The target, from the Pseudomonas aeruginosa group prophage PssSM-02: MKATDASEFLQSLNAGVFAQQLGKALSDVAAGCVEYGKQGQVTVTFKLKQIAQSHQVNVTHTLDFVEPTKRGKRREDTTLDTPLYVTPDGLQLFLENPTSQLFQKSDTPVLARS

The starting minibinder, 72 residues long: SSIEIEMTRDEAKKFLSRATKNYKRLEKESGNEALKKLRRQYQQVIYQVKRVLKENPGDEIIKLVFGLGDDQ

Computed backbone of the complex, before any changes:
Amino acid sequence: MKATDASEFLQSLNAGVFAQQLGKALSDVAAGCVEYGKQGQVTVTFKLKQIAQSHQVNVTHTLDFVEPTKRGKRREDTTLDTPLYVTPDGLQLFLENPTSQLFQKSDTPVLARS
Amino acid sequence: SSIEIEMTRDEAKKFLSRATKNYKRLEKESGNEALKKLRRQYQQVIYQVKRVLKENPGDEIIKLVFGLGDDQ
Repeated sequence: MKATDASEFLQSLNAGVFAQQLGKALSDVAAGCVEYGKQGQVTVTFKLKQIAQSHQVNVTHTLDFVEPTKRGKRREDTTLDTPLYVTPDGLQLFLENPTSQLFQKSDTPVLARS
Repeated sequence: SSIEIEMTRDEAKKFLSRATKNYKRLEKESGNEALKKLRRQYQQVIYQVKRVLKENPGDEIIKLVFGLGDDQ
């Protein structure tokens, strides 16, 4: 299995919204650090769990940040799920060939892409 | 309980285009509950971006607010 393309992986989460949210959090926290001379923090957590007996994993992604402010700190977190396929090319939003990923005999593909 | 991001009008249009391309590919798939939830997530994001672009035609900087859809 090839290493997952991290840039593509991040863009696959929450329809691309996660990557934008992360960028905003980094900028806001960094600005707070400079403005107030205090440490901030941005934490990303990915929890992966197989979906049933499939070749999909559910990626639970959490963005947690602590932004310095004049009075102290502002803390926020968000958690969402995105299913991805485990492929030879790493974690992917889609299968390239859904028929090749299925063992079941069928005239039509039965395995849906994520 | 919301995600707020800002981008230029041009960036919002590019974001919408990419999300729409992925949604059209997802729409063609039948699938399990996880895929249905994923399709709904794309649909909600696309709807929100389209709505904000339409409602703010003169704005160069677009503010997008997305709800957290983690339960439904």

The site on the target combined a helical stretch bearing Val17, Gln20, Gln21 and Lys24, the adjoining Asn14–Gly16 loop, strand residues including Gln56, Pro83 and Tyr85, and a loop carrying Leu93 and Phe94. The binder met it with two strands, two helices and their loops. All structures and binding outcomes here were predicted by computer, not measured. Each candidate carried one mutation and was compared with the parent sequence, the best design up to that point.

Gln41Arg, in the binder's second helix, was predicted to strengthen binding. Arginine kept glutamine's hydrogen bond to the target's Asn14, though not its packing, and binder Arg18 gained a contact with target Gln11. A longer, positively charged donor may have suited this polar spot. The candidate became the parent sequence.

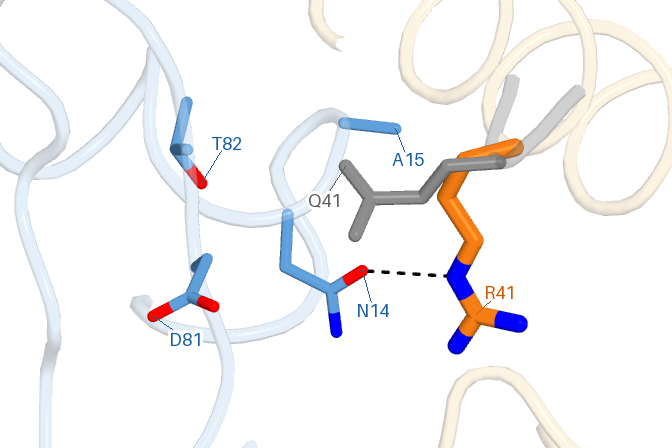
Gln41Arg near target Asn14 and Asp81, with the old side chain gray, the new one orange and target residues blue. Here and below, any dashes link polar atoms that lie close in one sampled model; the description keeps to bonds found in a majority of the models.

Asn22Arg, in the first helix, left predicted affinity about level. Asparagine had rested against the target's Leu93 and Phe94. Arginine gave up Phe94 but formed a salt bridge with target Glu8 and a hydrogen bond to the Gln11 backbone, while binder Arg18 lost its Gln11 contact. The gains and losses apparently cancelled, and Asn22 stayed.

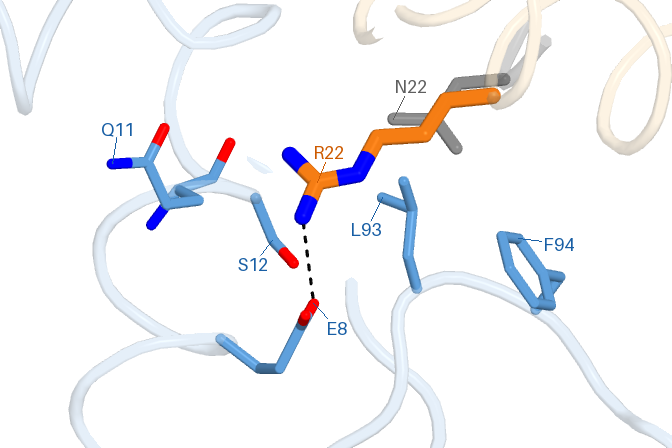
Asn22Arg with target Glu8, Gln11, Leu93 and Phe94.

Arg41Glu ranked lower. Glutamate lay against the target's Asn14 without the hydrogen bond that glutamine and arginine had both made. Its negatively charged side chain cannot donate one, which suggested that this position needed a donor.

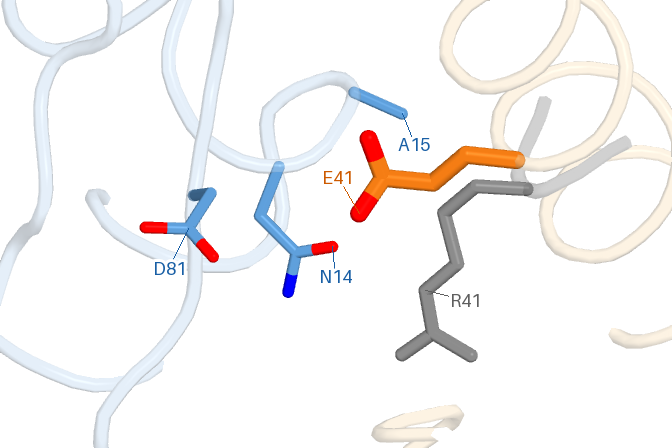
Arg41Glu beside target Asn14, Ala15 and Asp81.

Leu38Asn, in the second helix, brought a predicted loss. Both residues touched the target's Pro83, but a polar amide was probably a poorer partner for that nonpolar ring. Neighbouring contacts also shifted, with binder Ala34 leaving Pro83, and Asn22 and Leu26 leaving target Phe94.

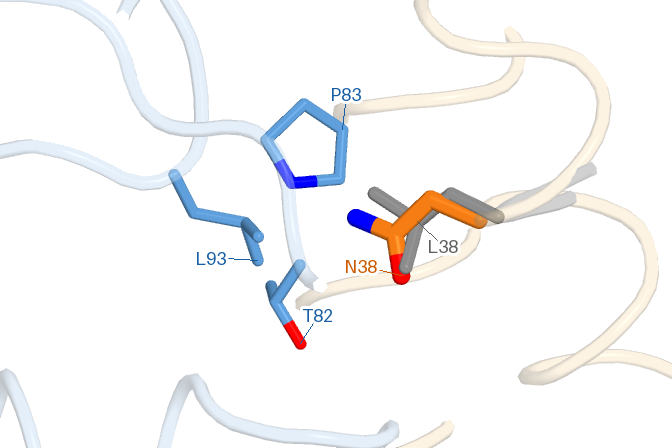
Leu38Asn with target Thr82, Pro83 and Leu93.

With Tyr42Met, one turn along, predicted binding was weaker. Methionine sat on the target's Ala15 just as tyrosine had, so the contacts did not explain the difference. A broad, rigid ring may have covered that small residue better than a flexible chain.

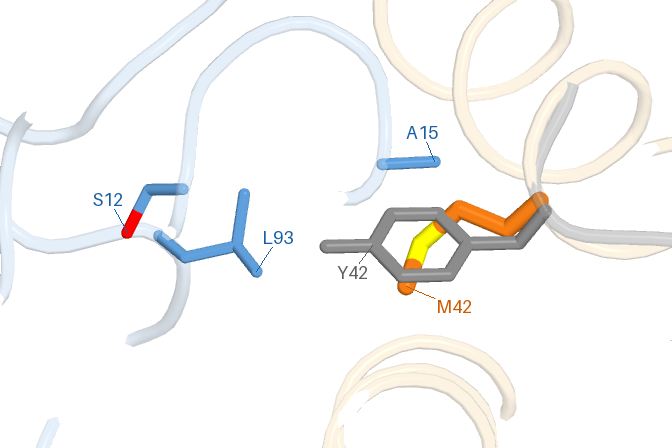
Tyr42Met near target Ser12, Ala15 and Leu93.

Phe15Met, in the first helix, made no real difference to the ranking. Methionine preserved phenylalanine's contacts with the target's Val17 and Gln20 and dropped Gly16, while binder Ile3 and Ile5 reached target Lys24. The ring seemed dispensable here, but Phe15 was retained.

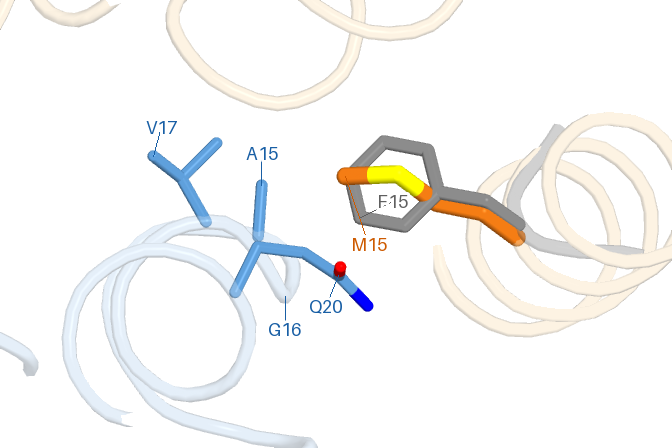
Phe15Met with target Gly16, Val17 and Gln20.

Ile5Tyr, on the first strand, was predicted to weaken binding. Tyrosine touched the target's Gln20, Gln21 and Lys24, where isoleucine had touched only Gln20, but binder Ile3 exchanged Gln21 for Lys24. Despite its wider reach, the ring may have crowded the strand against the target helix.

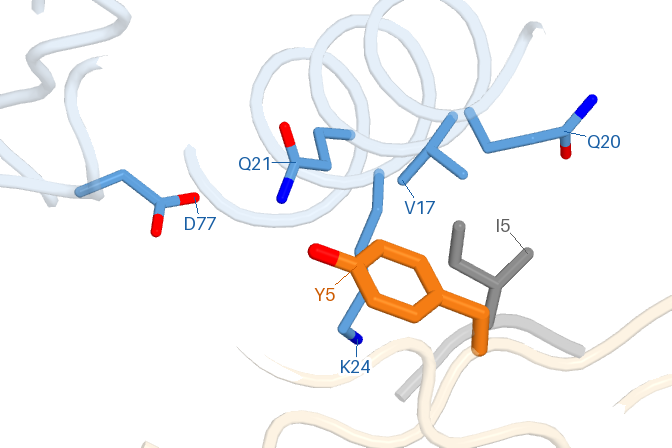
Ile5Tyr alongside target Gln20, Gln21 and Lys24.

Predicted affinity fell sharply with Asn22Phe. Phenylalanine met the same target residues as asparagine, Leu93 and Phe94, so the contacts gave no clear cause. Since arginine had been tolerated, size alone was an unlikely reason. The position perhaps needed polarity, or could not accommodate a rigid ring.

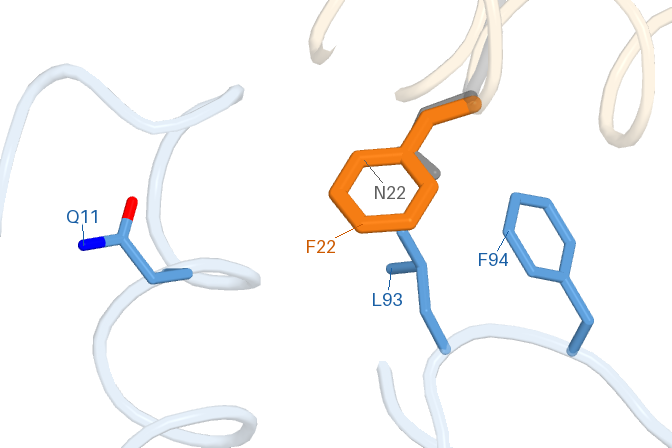
Asn22Phe with target Gln11, Leu93 and Phe94.

Phe15Tyr ranked about even with the parent sequence. The added hydroxyl allowed a hydrogen bond to the backbone of the target's Ala15, but the ring left Val17 and Gln20, and binder Val45 lost its contacts with target Ala15 and Val17. The new bond seemed only to offset lost packing, and the mutation was not kept.

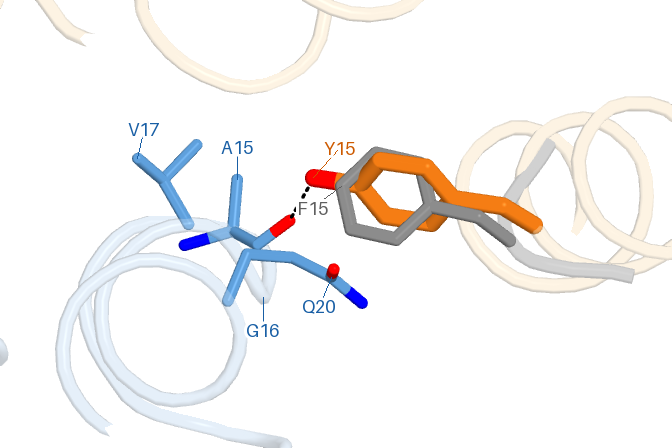
Phe15Tyr beside target Ala15, Gly16, Val17 and Gln20.

Leu35Ala, in the second helix, gave weaker predicted binding. Leucine had only grazed the target's Gln56, Pro83 and Tyr85, and alanine made no lasting contact. The larger side chain may have filled space at the edge of the interface or supported the binder's own fold.

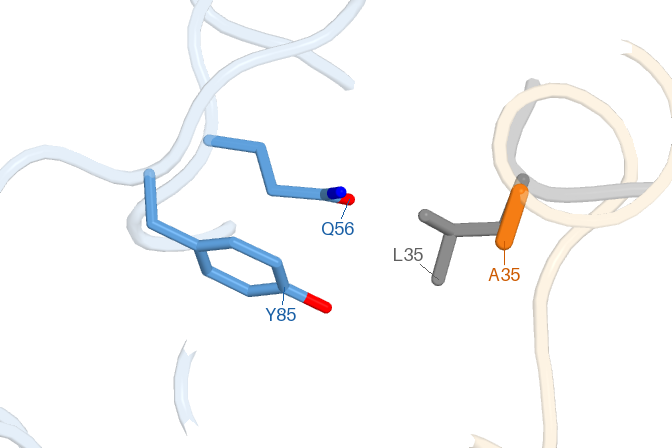
Leu35Ala near target Gln56 and Tyr85.

Ser30Ala, in the loop between the helices, also ranked lower. Neither residue made steady contact with the target. However, binder Asn32 switched its hydrogen bond from target Gln56 to Tyr85, and Ala34 slipped off Pro83. Serine may therefore have helped to shape the loop that positioned them.

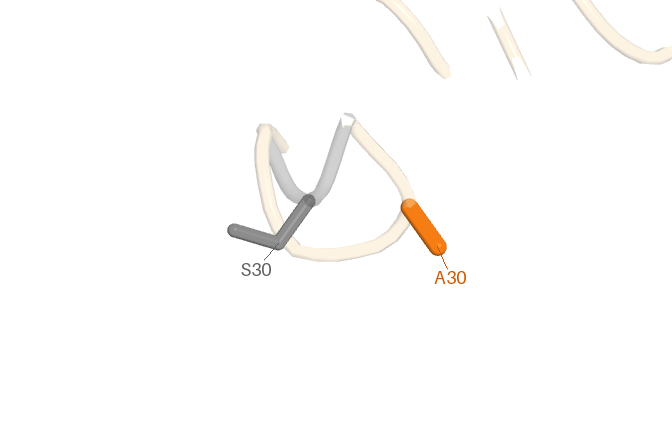
Ser30Ala, with no target residue close enough to be drawn.

Ala19Gln, in the first helix, produced a predicted gain. Alanine had brushed the target's Ala15, and glutamine brushed Gly16 as well. Binder Ile3 and Ile5 picked up target Lys24, while Phe15 lost Val17 and Gln20. The Lys24 contacts had also appeared in neutral candidates, so the cause remained unclear. This became the parent sequence, carrying Gln41Arg/Ala19Gln.

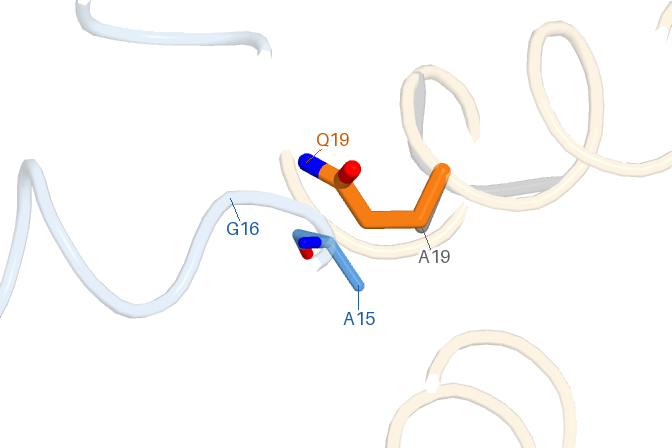
Ala19Gln near target Ala15 and Gly16, with the old binder laid onto the new pose.

Arg25Lys, further along that helix, left predicted binding essentially unchanged. Lysine lay against the target's Phe94 as arginine had. Either long, positively charged side chain could apparently cover the ring, and Arg25 remained.

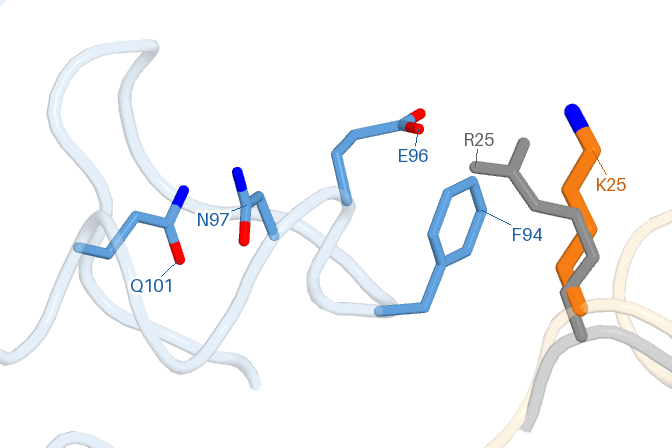
Arg25Lys with target Phe94, Glu96 and Asn97.

Ile5Val was neutral in the ranking. Valine held on to the target's Gln20 but fell short of Lys24, which isoleucine now touched. Together with the tyrosine result, this suggested a preference for a compact, branched side chain, a type well suited to strands. Ile5 stayed.

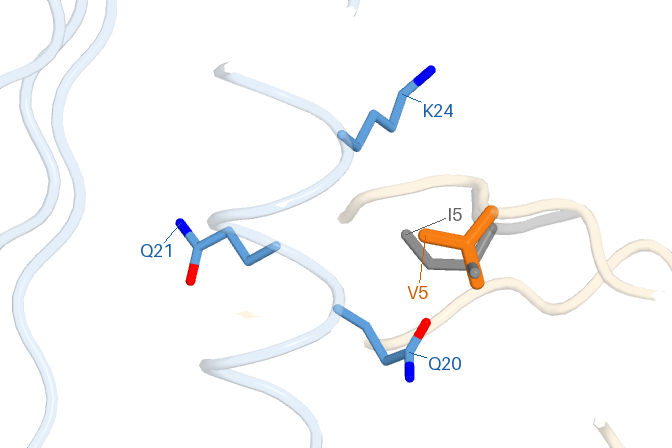
Ile5Val alongside target Gln20, Gln21 and Lys24.

Glu27Lys, late in the first helix, had little effect on predicted affinity. Glutamate had only skimmed the target's Tyr85, and lysine found no steady partner. Charge seemed unimportant at this peripheral position, and the mutation was set aside.

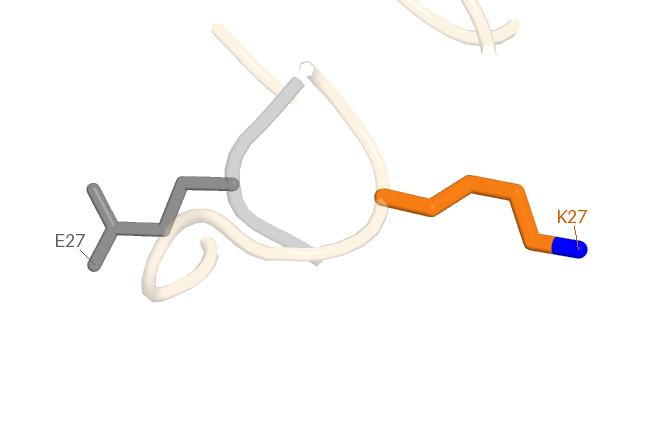
Glu27Lys, with the old binder laid onto the new pose and no target residue near enough to show.

Next door, Lys28Thr ranked about the same as the parent sequence. Neither side chain engaged the target consistently, which probably explained why losing length and charge mattered so little. Lys28 was kept.

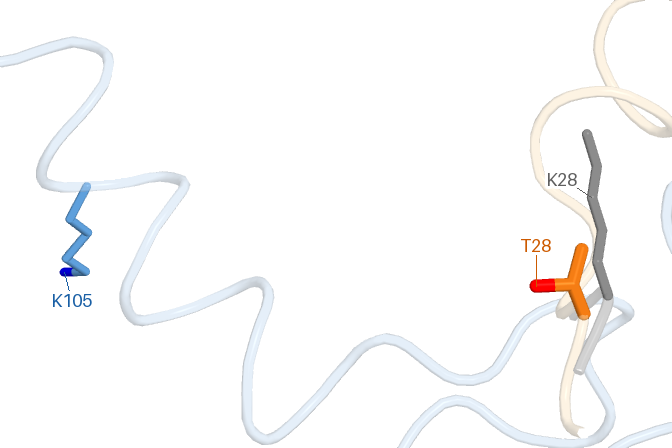
Lys28Thr near target Lys105.

With Ile3Leu, on the first strand, predicted affinity rose. Isoleucine had packed against the target's Gln21 and Lys24, and leucine kept both while adding Gln20. Branching one carbon further from the backbone may have let it settle better among the nonpolar stems of those side chains. The mutation joined the parent sequence.

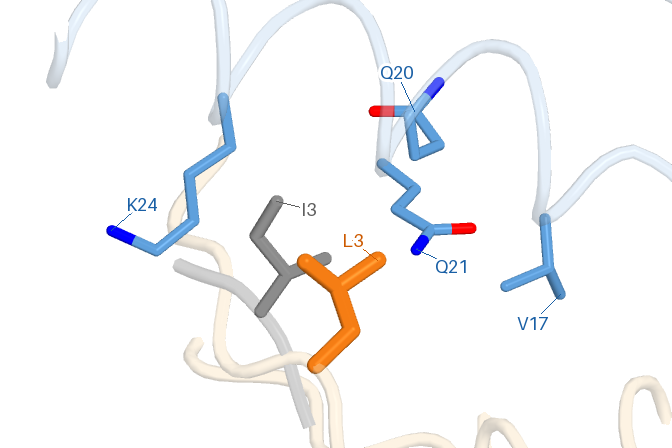
Ile3Leu with target Val17, Gln20, Gln21 and Lys24.

Glu29Gln, in the loop after the first helix, brought neither a predicted gain nor a loss. Glutamate had hydrogen-bonded to the target's Tyr85, whereas glutamine leaned on Phe94 instead. One contact seemed to substitute for the other, and Glu29 stayed.

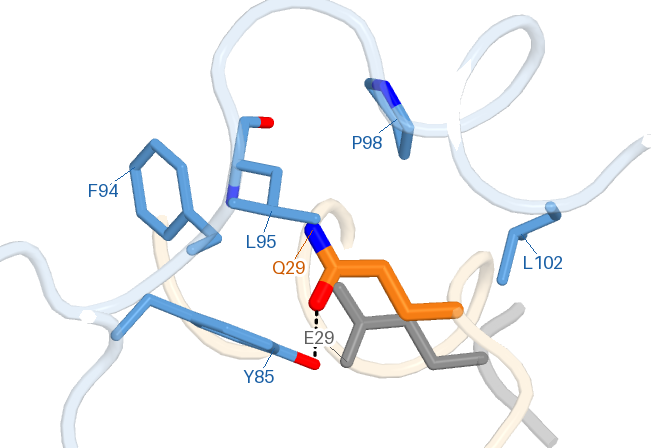
Glu29Gln with target Tyr85, Phe94 and Leu95.

The best design overall was Ile3Leu/Ala19Gln/Gln41Arg, which ranked far higher than the start and had a confidently predicted interface.

Its sequence: SSLEIEMTRDEAKKFLSRQTKNYKRLEKESGNEALKKLRRRYQQVIYQVKRVLKENPGDEIIKLVFGLGDDQ

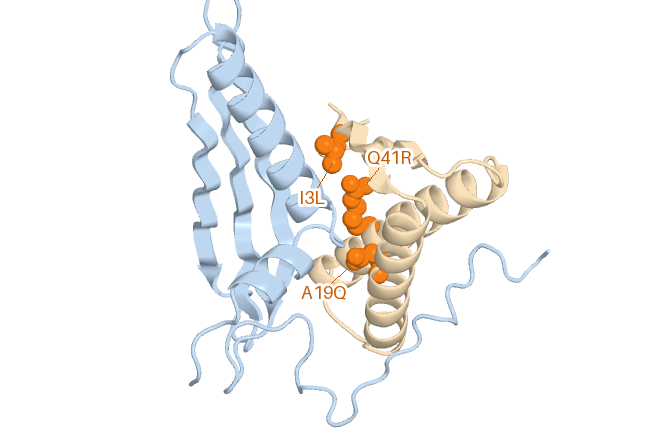
The final complex, with the target pale blue, the binder pale orange and the side chains that differ from the start as orange spheres.

Against this target, the predictions favored aliphatic side chains along the helix bearing Gln20, Gln21 and Lys24: leucine at binder position 3, and isoleucine or valine at 5. At the target's Asn14–Ala15 loop, they favored a hydrogen-bond donor at binder position 41, with arginine the best tried, tyrosine at 42 and, for less obvious reasons, glutamine at 19. Around the target's Pro83, they favored leucine at binder positions 35 and 38, with Ser30 kept in the preceding loop. Near the target's Leu93 and Phe94, polar asparagine or arginine served at binder position 22, and arginine or lysine at 25. Binder positions 15, 27, 28 and 29 tolerated the alternatives tried.

The changes to avoid, by these predictions, were phenylalanine at binder position 22 above all, then tyrosine at 5, glutamate at 41, asparagine at 38, methionine at 42 and alanine at 30 or 35. A new hydrogen bond or salt bridge brought no predicted gain when it came at the cost of existing packing.